# Designing a binder for a HEPN domain: the mutations and their predicted effects

The target is a HEPN domain-containing protein from Euryarchaeota, shown here as what may be a single domain of a longer chain. HEPN domains are small helical proteins, widespread in prokaryotes.

Target sequence: MFADAISEAYYAMFHAAKSLLALKDIYPKTHTGVVVQFGLQFVNEGLIEELYAKSFAKAQTKREIADYDIYYEPSKEEAESIVEDAERFLVRIKKAIDEMPKSRI

The binder is a 68-residue minibinder, and this is where it began.

Starting design: MTEDERIERAFEAILPDPDEISEETYEELEEEFREYRESGRIDSLRDLLLFLIRFFENILDNVVKRLA

The two are predicted to dock like this:
Amino acid sequence: MFADAISEAYYAMFHAAKSLLALKDIYPKTHTGVVVQFGLQFVNEGLIEELYAKSFAKAQTKREIADYDIYYEPSKEEAESIVEDAERFLVRIKKAIDEMPKSRI
Amino acid sequence: MTEDERIERAFEAILPDPDEISEETYEELEEEFREYRESGRIDSLRDLLLFLIRFFENILDNVVKRLA
Repeated sequence: MFADAISEAYYAMFHAAKSLLALKDIYPKTHTGVVVQFGLQFVNEGLIEELYAKSFAKAQTKREIADYDIYYEPSKEEAESIVEDAERFLVRIKKAIDEMPKSRI
Repeated sequence: MTEDERIERAFEAILPDPDEISEETYEELEEEFREYRESGRIDSLRDLLLFLIRFFENILDNVVKRLA
């Protein structure tokens, strides 16, 4: 229930980040690659605020714990916090897509 | 590479692996993508990316309702 919500929130953020990287024609092969490239291409370049990278990394960590510990029982409040982070992340990624110059047509 | 080819390549590269979402959600995503393509609602890479973001926003909305 709550672990599933965290997992769904993480994957929403993950695929949004992959979508944004696709505008730069970057297609990382791993979860770590997506996280690293998101930081390098958008946060370090000043295009997206650091708090979104922190939210993404936090969600990744929580998702990894849920994968490896079948007795991990996150609270409702913890799940709600991650889902709220994901909602704000997706809103921010949508804005970034609208702000980015088109690369080539 | 045509814009149609860019859209399809990006969708394939971004598409979740089966273990990243439920099979039901995966099928829904593919079905909606094809519907939007056929109706002309996805005509650019940007359209695709915004479609994907909105798809996952709807997933999160359902998660919020389940947590309530």

The site is mostly helical. Its nonpolar surface includes Phe2, Ala5, Ala9, Ala12, Ala16, Leu23, Val83, Ala86, Leu90 and Ile97. Around this lie charged residues, among them Glu8, Asp25, Lys18, Lys94, Asp98 and Lys102, with Tyr11, His15, Tyr27 and His31 adding aromatic character. The binder's third helix supplies most of the contacts, and its first helix and the following loop supply the rest.

All structures and effects described here were computed, not measured in an experiment.

## Glu20→Lys, Leu45→Met and Leu60→Val

In the starting design, Glu20 sat in a loop against target Tyr11 and hydrogen-bonded to His15 and His31. On helix 3, Leu45 lay against target Leu23, and Leu60 against Ala9, Ala12, Ala86 and Glu87. With all three mutations, predicted affinity was essentially unchanged, so the starting design remained the current lead. Lys20 kept Tyr11 but lost both histidines, Met45 added Ala22, and Val60 reached only Glu87 and Leu90. The smaller valine probably filled less of the alanine-lined surface, a loss perhaps offset elsewhere.

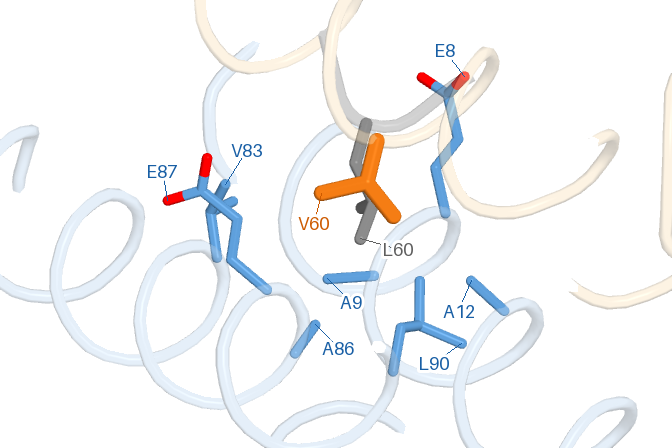
Leu60→Val, with the old side chain in gray, the new one in orange and target residues Glu8, Ala9, Ala12, Val83, Ala86, Glu87 and Leu90 in blue. These views use one predicted model apiece and draw its polar contacts as dashes; the text goes by what most predictions agree on, which may be fewer bonds.

## Ala13→Glu and Arg46→Gln

Ala13, on helix 1, made a backbone hydrogen bond to target Lys18 and touched Tyr27. Arg46, on helix 3, hydrogen-bonded to the backbone of Ile97, Met100 and Pro101, while lying close to the like-charged Lys102. This variant also left predicted affinity about where it was, and the lead did not change. Glu13 kept both of alanine's contacts. Gln46 held only the Ile97 backbone bond, but it is neutral, and relief from Lys102 may have balanced the lost bonds.

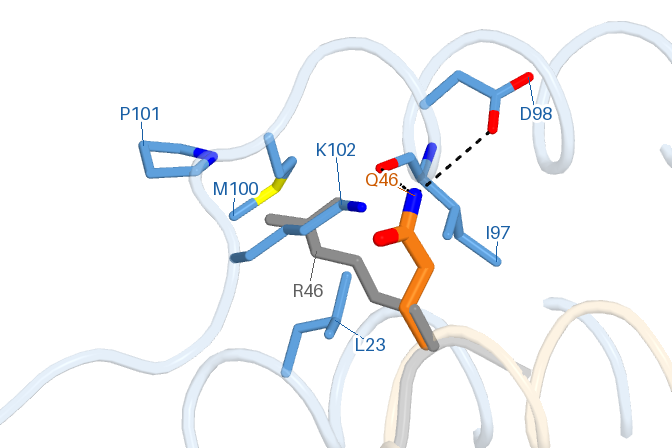
Arg46→Gln near target residues Leu23, Ile97, Asp98, Met100, Pro101 and Lys102.

## Arg6→Tyr, Arg9→Lys and Ile53→Val

On helix 1, Arg6 had no steady partner and Arg9 only grazed target Asp25. Ile53, on helix 3, was buried against Ala16, Leu90, Ile93 and Lys94. Together the three mutations produced no meaningful change in predicted affinity, and the starting design stayed in front. Tyr6 made slight contact with Ala22 and Asp25, and Lys9 made none. Val53 gave up Ile93 but kept its other neighbors, plausibly because it is smaller yet still nonpolar.

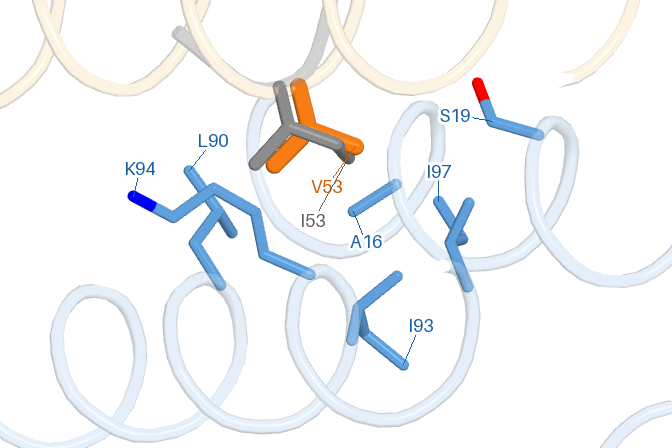
Ile53→Val beside target residues Ala16, Ser19, Leu90, Ile93, Lys94 and Ile97.

## Leu60→Lys, Leu67→Arg and Ala68→Glu

Leu60 covered target Ala9, Ala12, Ala86 and Glu87. Near the end of helix 3, Leu67 lay against Phe2, Ala5, Ala79 and Glu80 and made a backbone hydrogen bond to Lys76, which the terminal Ala68 just grazed. Predicted affinity decreased sharply, and the variant was dropped. The binder could no longer be placed with confidence, so there were no new contacts to interpret. Putting charge where two leucines had met a largely nonpolar surface is the likely problem, though the three mutations cannot be separated.

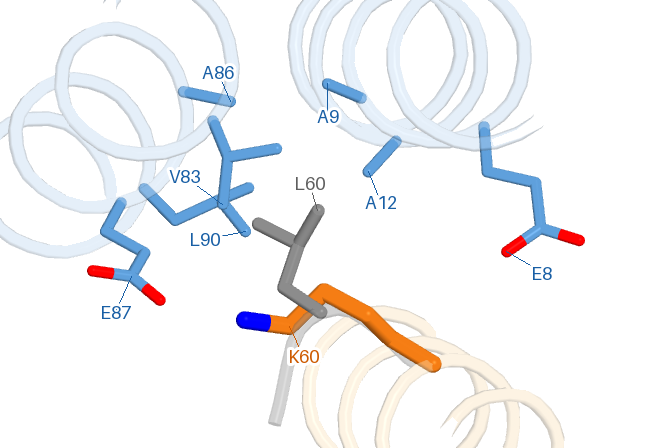
Leu60→Lys beside target residues Glu8, Ala9, Ala12, Val83, Ala86, Glu87 and Leu90.

## Leu49→Lys, Phe56→Asp and Leu67→Gly

These three helix 3 residues were all nonpolar. Leu49 touched target Ser19 and Leu23, Phe56 touched Ala12 and His15, and Leu67 held the Phe2, Ala5, Ala79 and Glu80 patch. The variant suffered a large decrease in predicted affinity and did not replace the lead. Again the modelled placement was too uncertain to read contacts from. Two charges and a glycine, which has no side chain to offer, probably stripped away too much nonpolar contact at once.

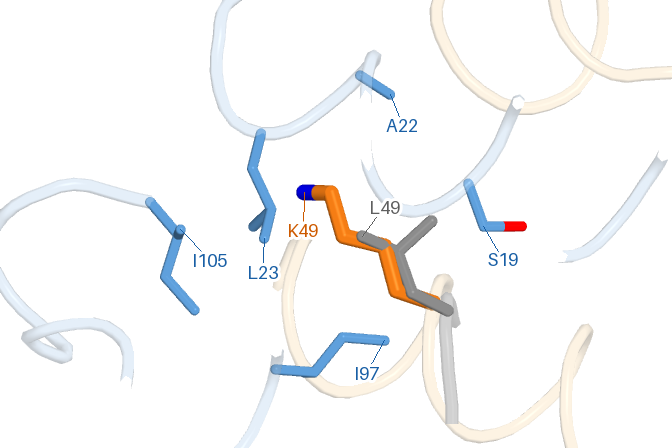
Leu49→Lys beside target residues Ser19, Ala22, Leu23, Ile97 and Ile105.

## Leu52→Ile, Ile53→Val and Glu57→Gln

Leu52 only brushed target Ser19. Ile53 was packed among Ala16, Leu90, Ile93 and Lys94, and Glu57 combined contact with Leu90 and a salt bridge to Lys94. Predicted affinity increased, and all three mutations were carried forward in a new lead. Ile52 still made only light contact, now with His15 and Ser19. Val53 retained Ala16 and Leu90, while Gln57 kept Leu90 and lost the salt bridge. Nearby, Leu49 gained Ile97 and Leu67 gained Val83. These contacts do not clearly explain the gain, but the Lys94 salt bridge was evidently dispensable in the model.

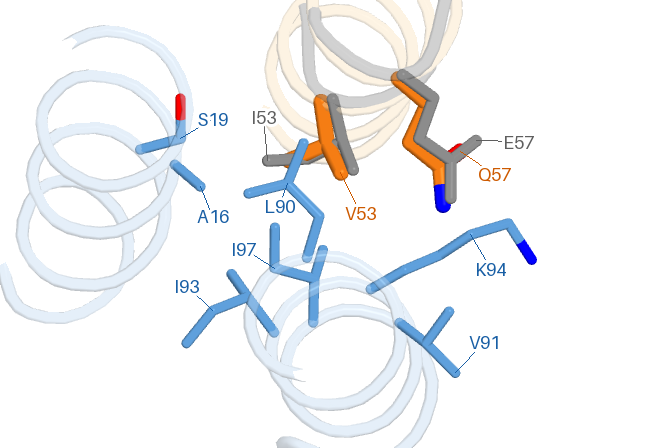
Ile53→Val and Glu57→Gln beside target residues Ala16, Ser19, Leu90, Val91, Ile93, Lys94 and Ile97.

## Arg46→His, Arg66→Asn and Leu67→Val

In the current lead, Arg46 hydrogen-bonded to the backbone of target Ile97 and Met100, and Arg66 formed a salt bridge with Glu8. Leu67 spanned Phe2, Ala5, Ala79, Glu80 and Val83, with its backbone bonded to Lys76. The variant's predicted affinity decreased, leaving the lead in place. His46 preserved both backbone bonds, but Asn66 had no steady contact and Val67 reached only Glu80. The likely costs were the lost charge pairing with Glu8 and the shorter side chain at 67, in proportions this variant cannot settle.

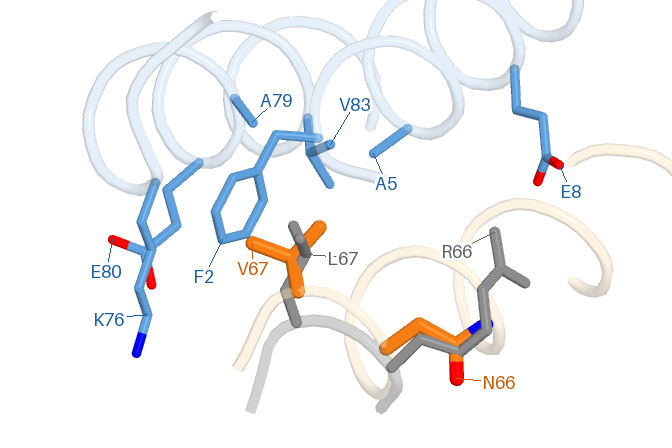
Leu67→Val and Arg66→Asn beside target residues Phe2, Ala5, Glu8, Lys76, Ala79, Glu80 and Val83.

## Arg46→Glu, Leu50→Met and Phe56→Val

Arg46 again held the backbone of target Ile97 and Met100. Leu50 lay on Ile97, and Phe56 on Ala12 and His15. With these replaced, the model showed a decrease in predicted affinity, and the lead was retained. Glu46 touched Ile97 but lost the hydrogen bonds and sat near the like-charged Asp98, a plausible penalty. Met50 added Lys94, while Val56 exchanged His15 for Leu90.

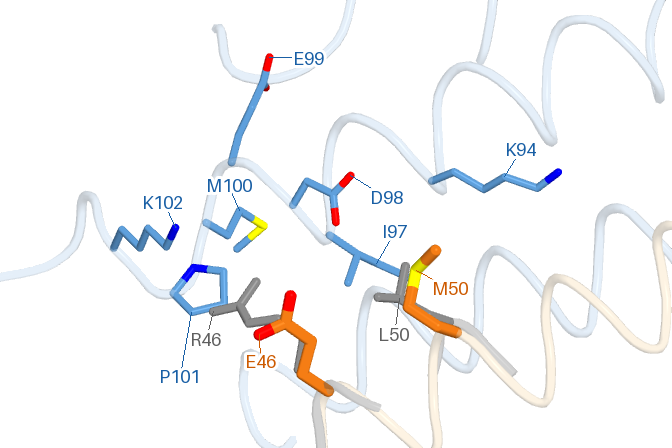
Arg46→Glu and Leu50→Met beside target residues Lys94, Ile97, Asp98, Glu99, Met100, Pro101 and Lys102.

## Arg46→Gly, Phe56→Leu and Leu67→Ile

The same Arg46 backbone bonds were at stake, along with Phe56's contacts to target Ala12 and His15 and Leu67's broad contact from Phe2 to Val83. This variant too fell below the lead in predicted affinity and was set aside. Gly46 merely skimmed Ile97. Leu56 kept its partners and added Ala16, while Ile67 kept Phe2, Ala79 and Glu80 but lost the rest. Glycine's lack of a side chain to hydrogen-bond is a likely contributor, though not an isolated one.

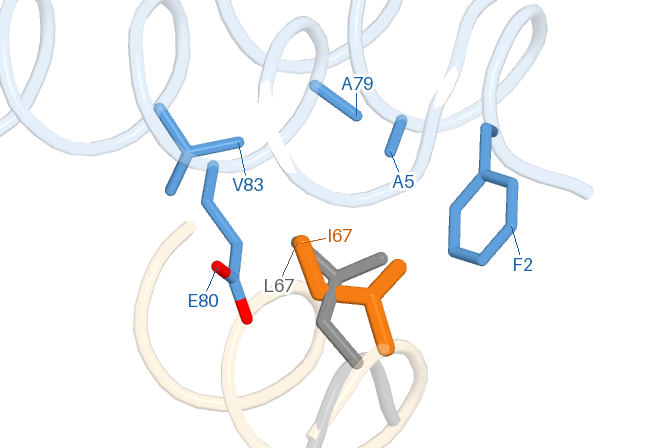
Leu67→Ile beside target residues Phe2, Ala5, Ala79, Glu80 and Val83.

## Glu20→Pro, Gln57→Asn and Ala68→Pro

Glu20 rested on target Tyr11 and hydrogen-bonded to His31, Gln57 lay against Leu90, and Ala68 grazed Lys76. Predicted affinity decreased, so none of the three mutations was kept. Pro20 only skimmed Tyr11 and Asp67, although the binder's Asp19 picked up contacts with Tyr11 and His31. Asn57 still met Leu90, and Pro68 gained Phe2 and a backbone hydrogen bond to Lys76. Proline's side chain cannot hydrogen-bond as glutamate's can, which may account for part of the loss.

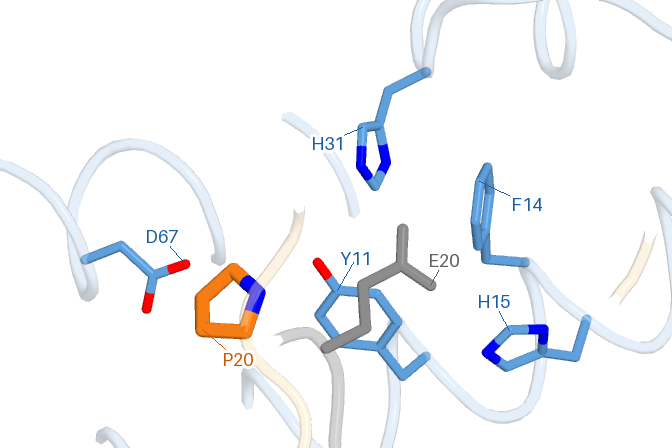
Glu20→Pro beside target residues Tyr11, Phe14, His15, His31 and Asp67.

## Leu15→Phe and Leu67→Ile

Leu15, in the loop after helix 1, barely met target Lys18. Leu67 still covered Phe2, Ala5, Ala79, Glu80 and Val83. This pair raised predicted affinity, and both mutations entered the new lead. Phe15 now lay against His15, while Ile67 held a smaller set: Phe2, Ala79 and Glu80. An aromatic ring suits a histidine surface, so Phe15 may have helped; Ile67 had lost contacts here as before, and the pair was not tested separately.

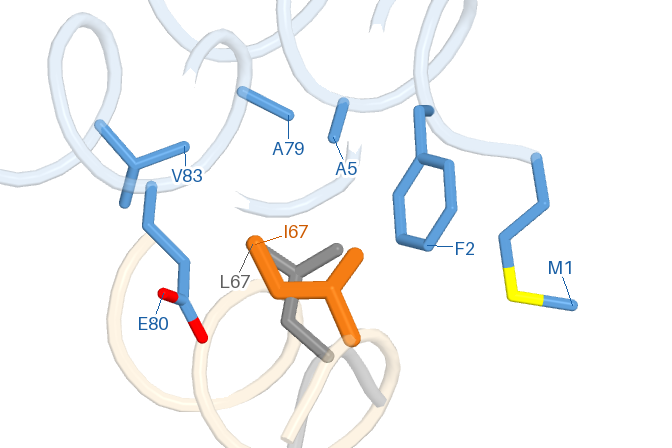
Leu67→Ile beside target residues Met1, Phe2, Ala5, Ala79, Glu80 and Val83.

## Leu45→Met, Leu49→Met and Leu50→Arg

In this lead, Leu45 lightly touched target Ala22, Leu49 was set among Ser19, Ala22 and Leu23, and Leu50 lay on Ile97. Predicted affinity held steady, and the lead was unchanged. Met45 made light contact with Ala22, Leu23 and Tyr27, and Met49 added Ile97. Arg50 exchanged the Ile97 contact for a salt bridge with Asp98. That opposite-charge pairing probably helped to pay for the lost nonpolar contact.

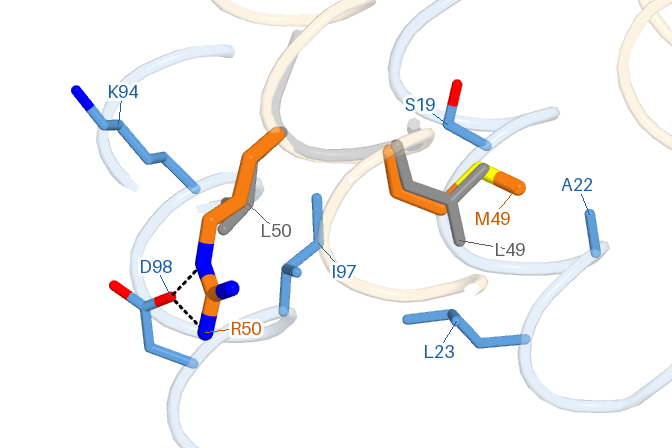
Leu49→Met and Leu50→Arg beside target residues Ser19, Ala22, Leu23, Lys94, Ile97 and Asp98.

## Glu27→Arg, Arg46→Leu and Leu50→Ile

Glu27, on helix 2, had no steady target contact. Arg46 hydrogen-bonded to the backbone of target Ile97, the residue Leu50 also rested on. The result was a steep decrease in predicted affinity, and the lead stood. Arg27 remained without a contact, Leu46 turned to Ile105, and Ile50 touched both Lys94 and Ile97. Leucine cannot replace arginine's hydrogen bond, but that alone does not obviously explain so large a drop.

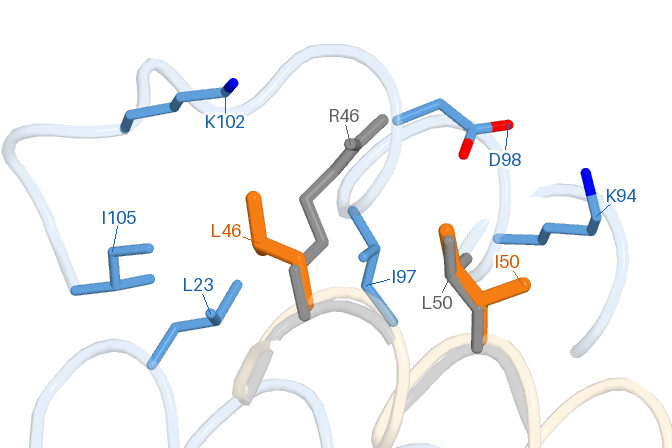
Arg46→Leu and Leu50→Ile beside target residues Leu23, Lys94, Ile97, Asp98, Lys102 and Ile105.

## Ile14→Glu and Ile67→Ser

Ile14, on helix 1, lay on target Lys18 and made a backbone hydrogen bond to it. Ile67 covered Phe2, Ala79 and Glu80. Predicted affinity decreased greatly, and both mutations were discarded. Glu14 kept its Lys18 contacts and gained a hydrogen bond to His15, whereas Ser67 only grazed Lys76 and Glu80. The small, polar serine probably left the nonpolar surface around Phe2 uncovered, though Glu14 may have contributed.

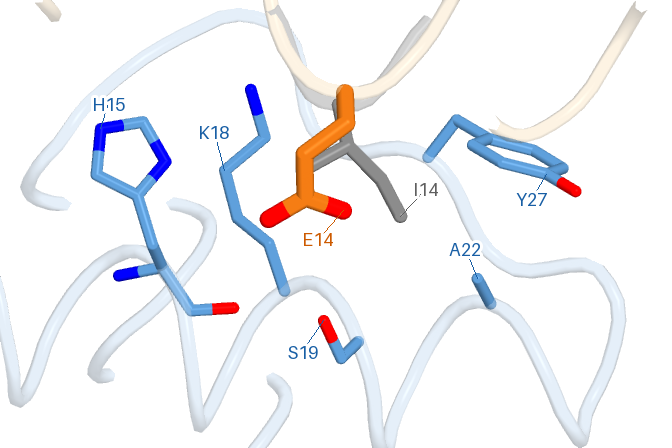
Ile14→Glu beside target residues His15, Lys18, Ser19, Ala22 and Tyr27.

## Leu45→Ile, Leu49→Gln and Leu60→Arg

Leu45 grazed target Ala22, Leu49 sat against Ser19, Ala22 and Leu23, and Leu60 was surrounded by Ala9, Ala12, Ala86, Glu87 and Leu90. The variant showed a severe decrease in predicted affinity, and the lead held. Arg60 formed a salt bridge with Glu87 and a hydrogen bond to the Val83 backbone, but lost all three alanines. Gln49 bonded to the Ser19 backbone, and Ile45 skimmed Leu23. New polar contacts apparently did not repay the lost nonpolar ones.

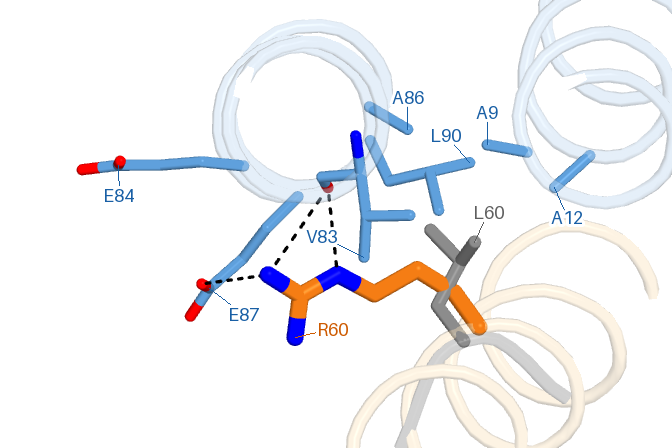
Leu60→Arg beside target residues Ala9, Ala12, Val83, Glu84, Ala86, Glu87 and Leu90.

## Ala13→Lys, Pro16→Met and Ile21→Leu

Ala13 touched target Tyr27, Pro16 grazed Lys18, and Ile21, in the loop, lay on Tyr11. Changing all three made no real difference to predicted affinity, and the lead stayed as it was. Lys13 kept Tyr27, Met16 had no steady contact, and Leu21 exchanged Tyr11 for a light touch on His15. The binder's Glu20 also exchanged His31 for a salt bridge with Lys18, which may have balanced the small losses.

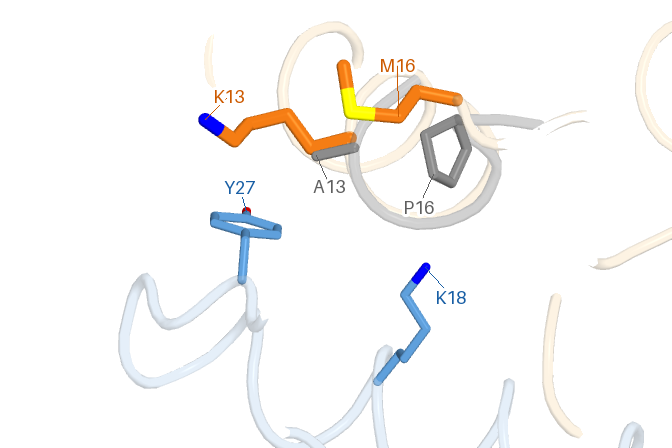
Ala13→Lys and Pro16→Met beside target residues Lys18 and Tyr27.

## Ala13→Glu, Asp19→Ser and Phe56→Leu

Ala13 again touched target Tyr27, Asp19 had no steady contact, and Phe56 lay on Ala12 and His15. Predicted affinity increased, and all three mutations were carried into a new lead. Glu13 kept Tyr27, made a backbone hydrogen bond to Lys18 and formed a salt bridge with Lys29. Leu56 added Ala16 to its earlier partners, while Ser19 still touched nothing. The opposite-charge pairing with Lys29 is a reasonable source of some of the gain, but the mutations were not isolated.

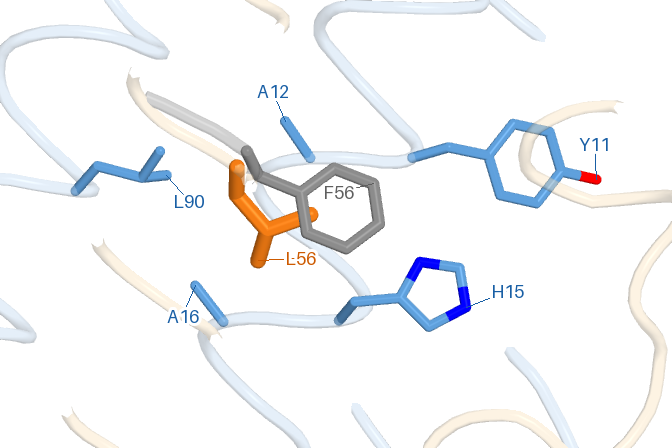
Phe56→Leu beside target residues Tyr11, Ala12, His15, Ala16 and Leu90.

## Arg9→Thr, Arg46→Glu and Ile52→His

Arg9 now paired with target Asp25 and lay against Tyr27. Arg46 bonded to the backbone of Ile97 and Met100, and Ile52 grazed Ser19. Predicted affinity decreased markedly, and the lead was kept. Thr9 retained only Tyr27, although the binder's Arg6 took over the salt bridge to Asp25. Glu46 touched Leu23, Ile97 and Lys102 without the backbone bonds, and His52 gained contact with His15 and a hydrogen bond to Ser19. The loss of arginine's hydrogen bonds at 46 is a likely factor.

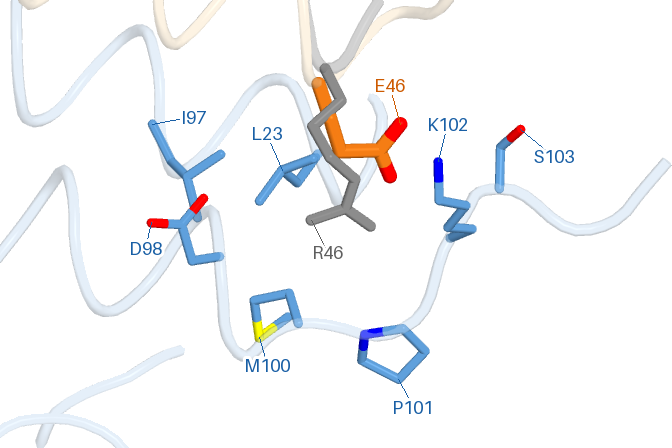
Arg46→Glu beside target residues Leu23, Ile97, Asp98, Met100, Pro101, Lys102 and Ser103.

## The best design overall

The best design was the lead that entered the last comparison. It carries Ala13→Glu, Leu15→Phe, Asp19→Ser, Leu52→Ile, Ile53→Val, Phe56→Leu, Glu57→Gln and Leu67→Ile, and its predicted affinity is far higher than that of the starting design.

Final design: MTEDERIERAFEEIFPDPSEISEETYEELEEEFREYRESGRIDSLRDLLLFIVRFLQNILDNVVKRIA

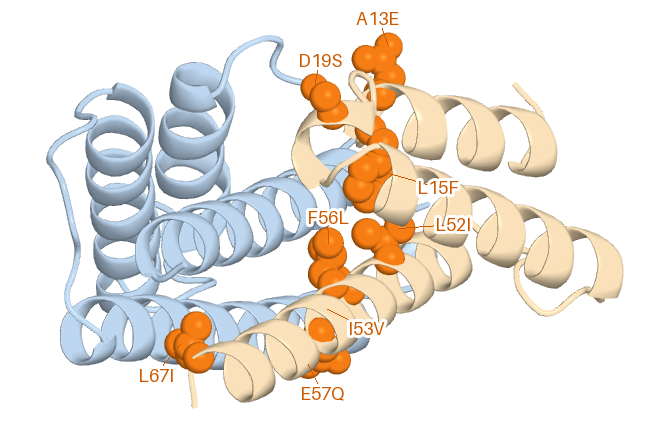
The whole final complex, with the target in pale blue, the binder in pale orange and the side chains that differ from the start as orange spheres.

## What this target wants from a binder

The predictions favor a nonpolar face on the binder's helix 3. Position 60 wants leucine against target Ala9, Ala12, Ala86 and Leu90: valine was tolerated in one combination, while variants with lysine or arginine fell sharply. Position 67 wants a branched nonpolar side chain near Phe2 and Ala79. Leucine and isoleucine both appear in leads, whereas variants with valine, serine, glycine or arginine lost ground. Position 49 accepts leucine or methionine, but did poorly in variants carrying lysine or glutamine. Position 56 suits phenylalanine or leucine against Ala12 and His15, with valine and aspartate both found in weaker variants.

Polar contacts matter most at the edges. Arginine at 46, reaching the backbone of Ile97 and Met100, is the safest choice; glutamine was neutral, and histidine, glutamate, glycine and leucine all occurred in losing combinations. Arg66 opposite Glu8 and Arg9 opposite Asp25 look worth keeping, though neither was tested alone. Glutamate at 13 can pair with Lys29, and phenylalanine at 15 can lie against His15; both came in with other mutations, so their own shares are unknown.

What the predictions advise against is placing charge or small polar groups against the nonpolar surface, even where a new salt bridge or hydrogen bond forms. Position 50 is less clear: arginine there was neutral beside Asp98, while methionine and isoleucine appeared in weaker variants whose other mutations may be to blame.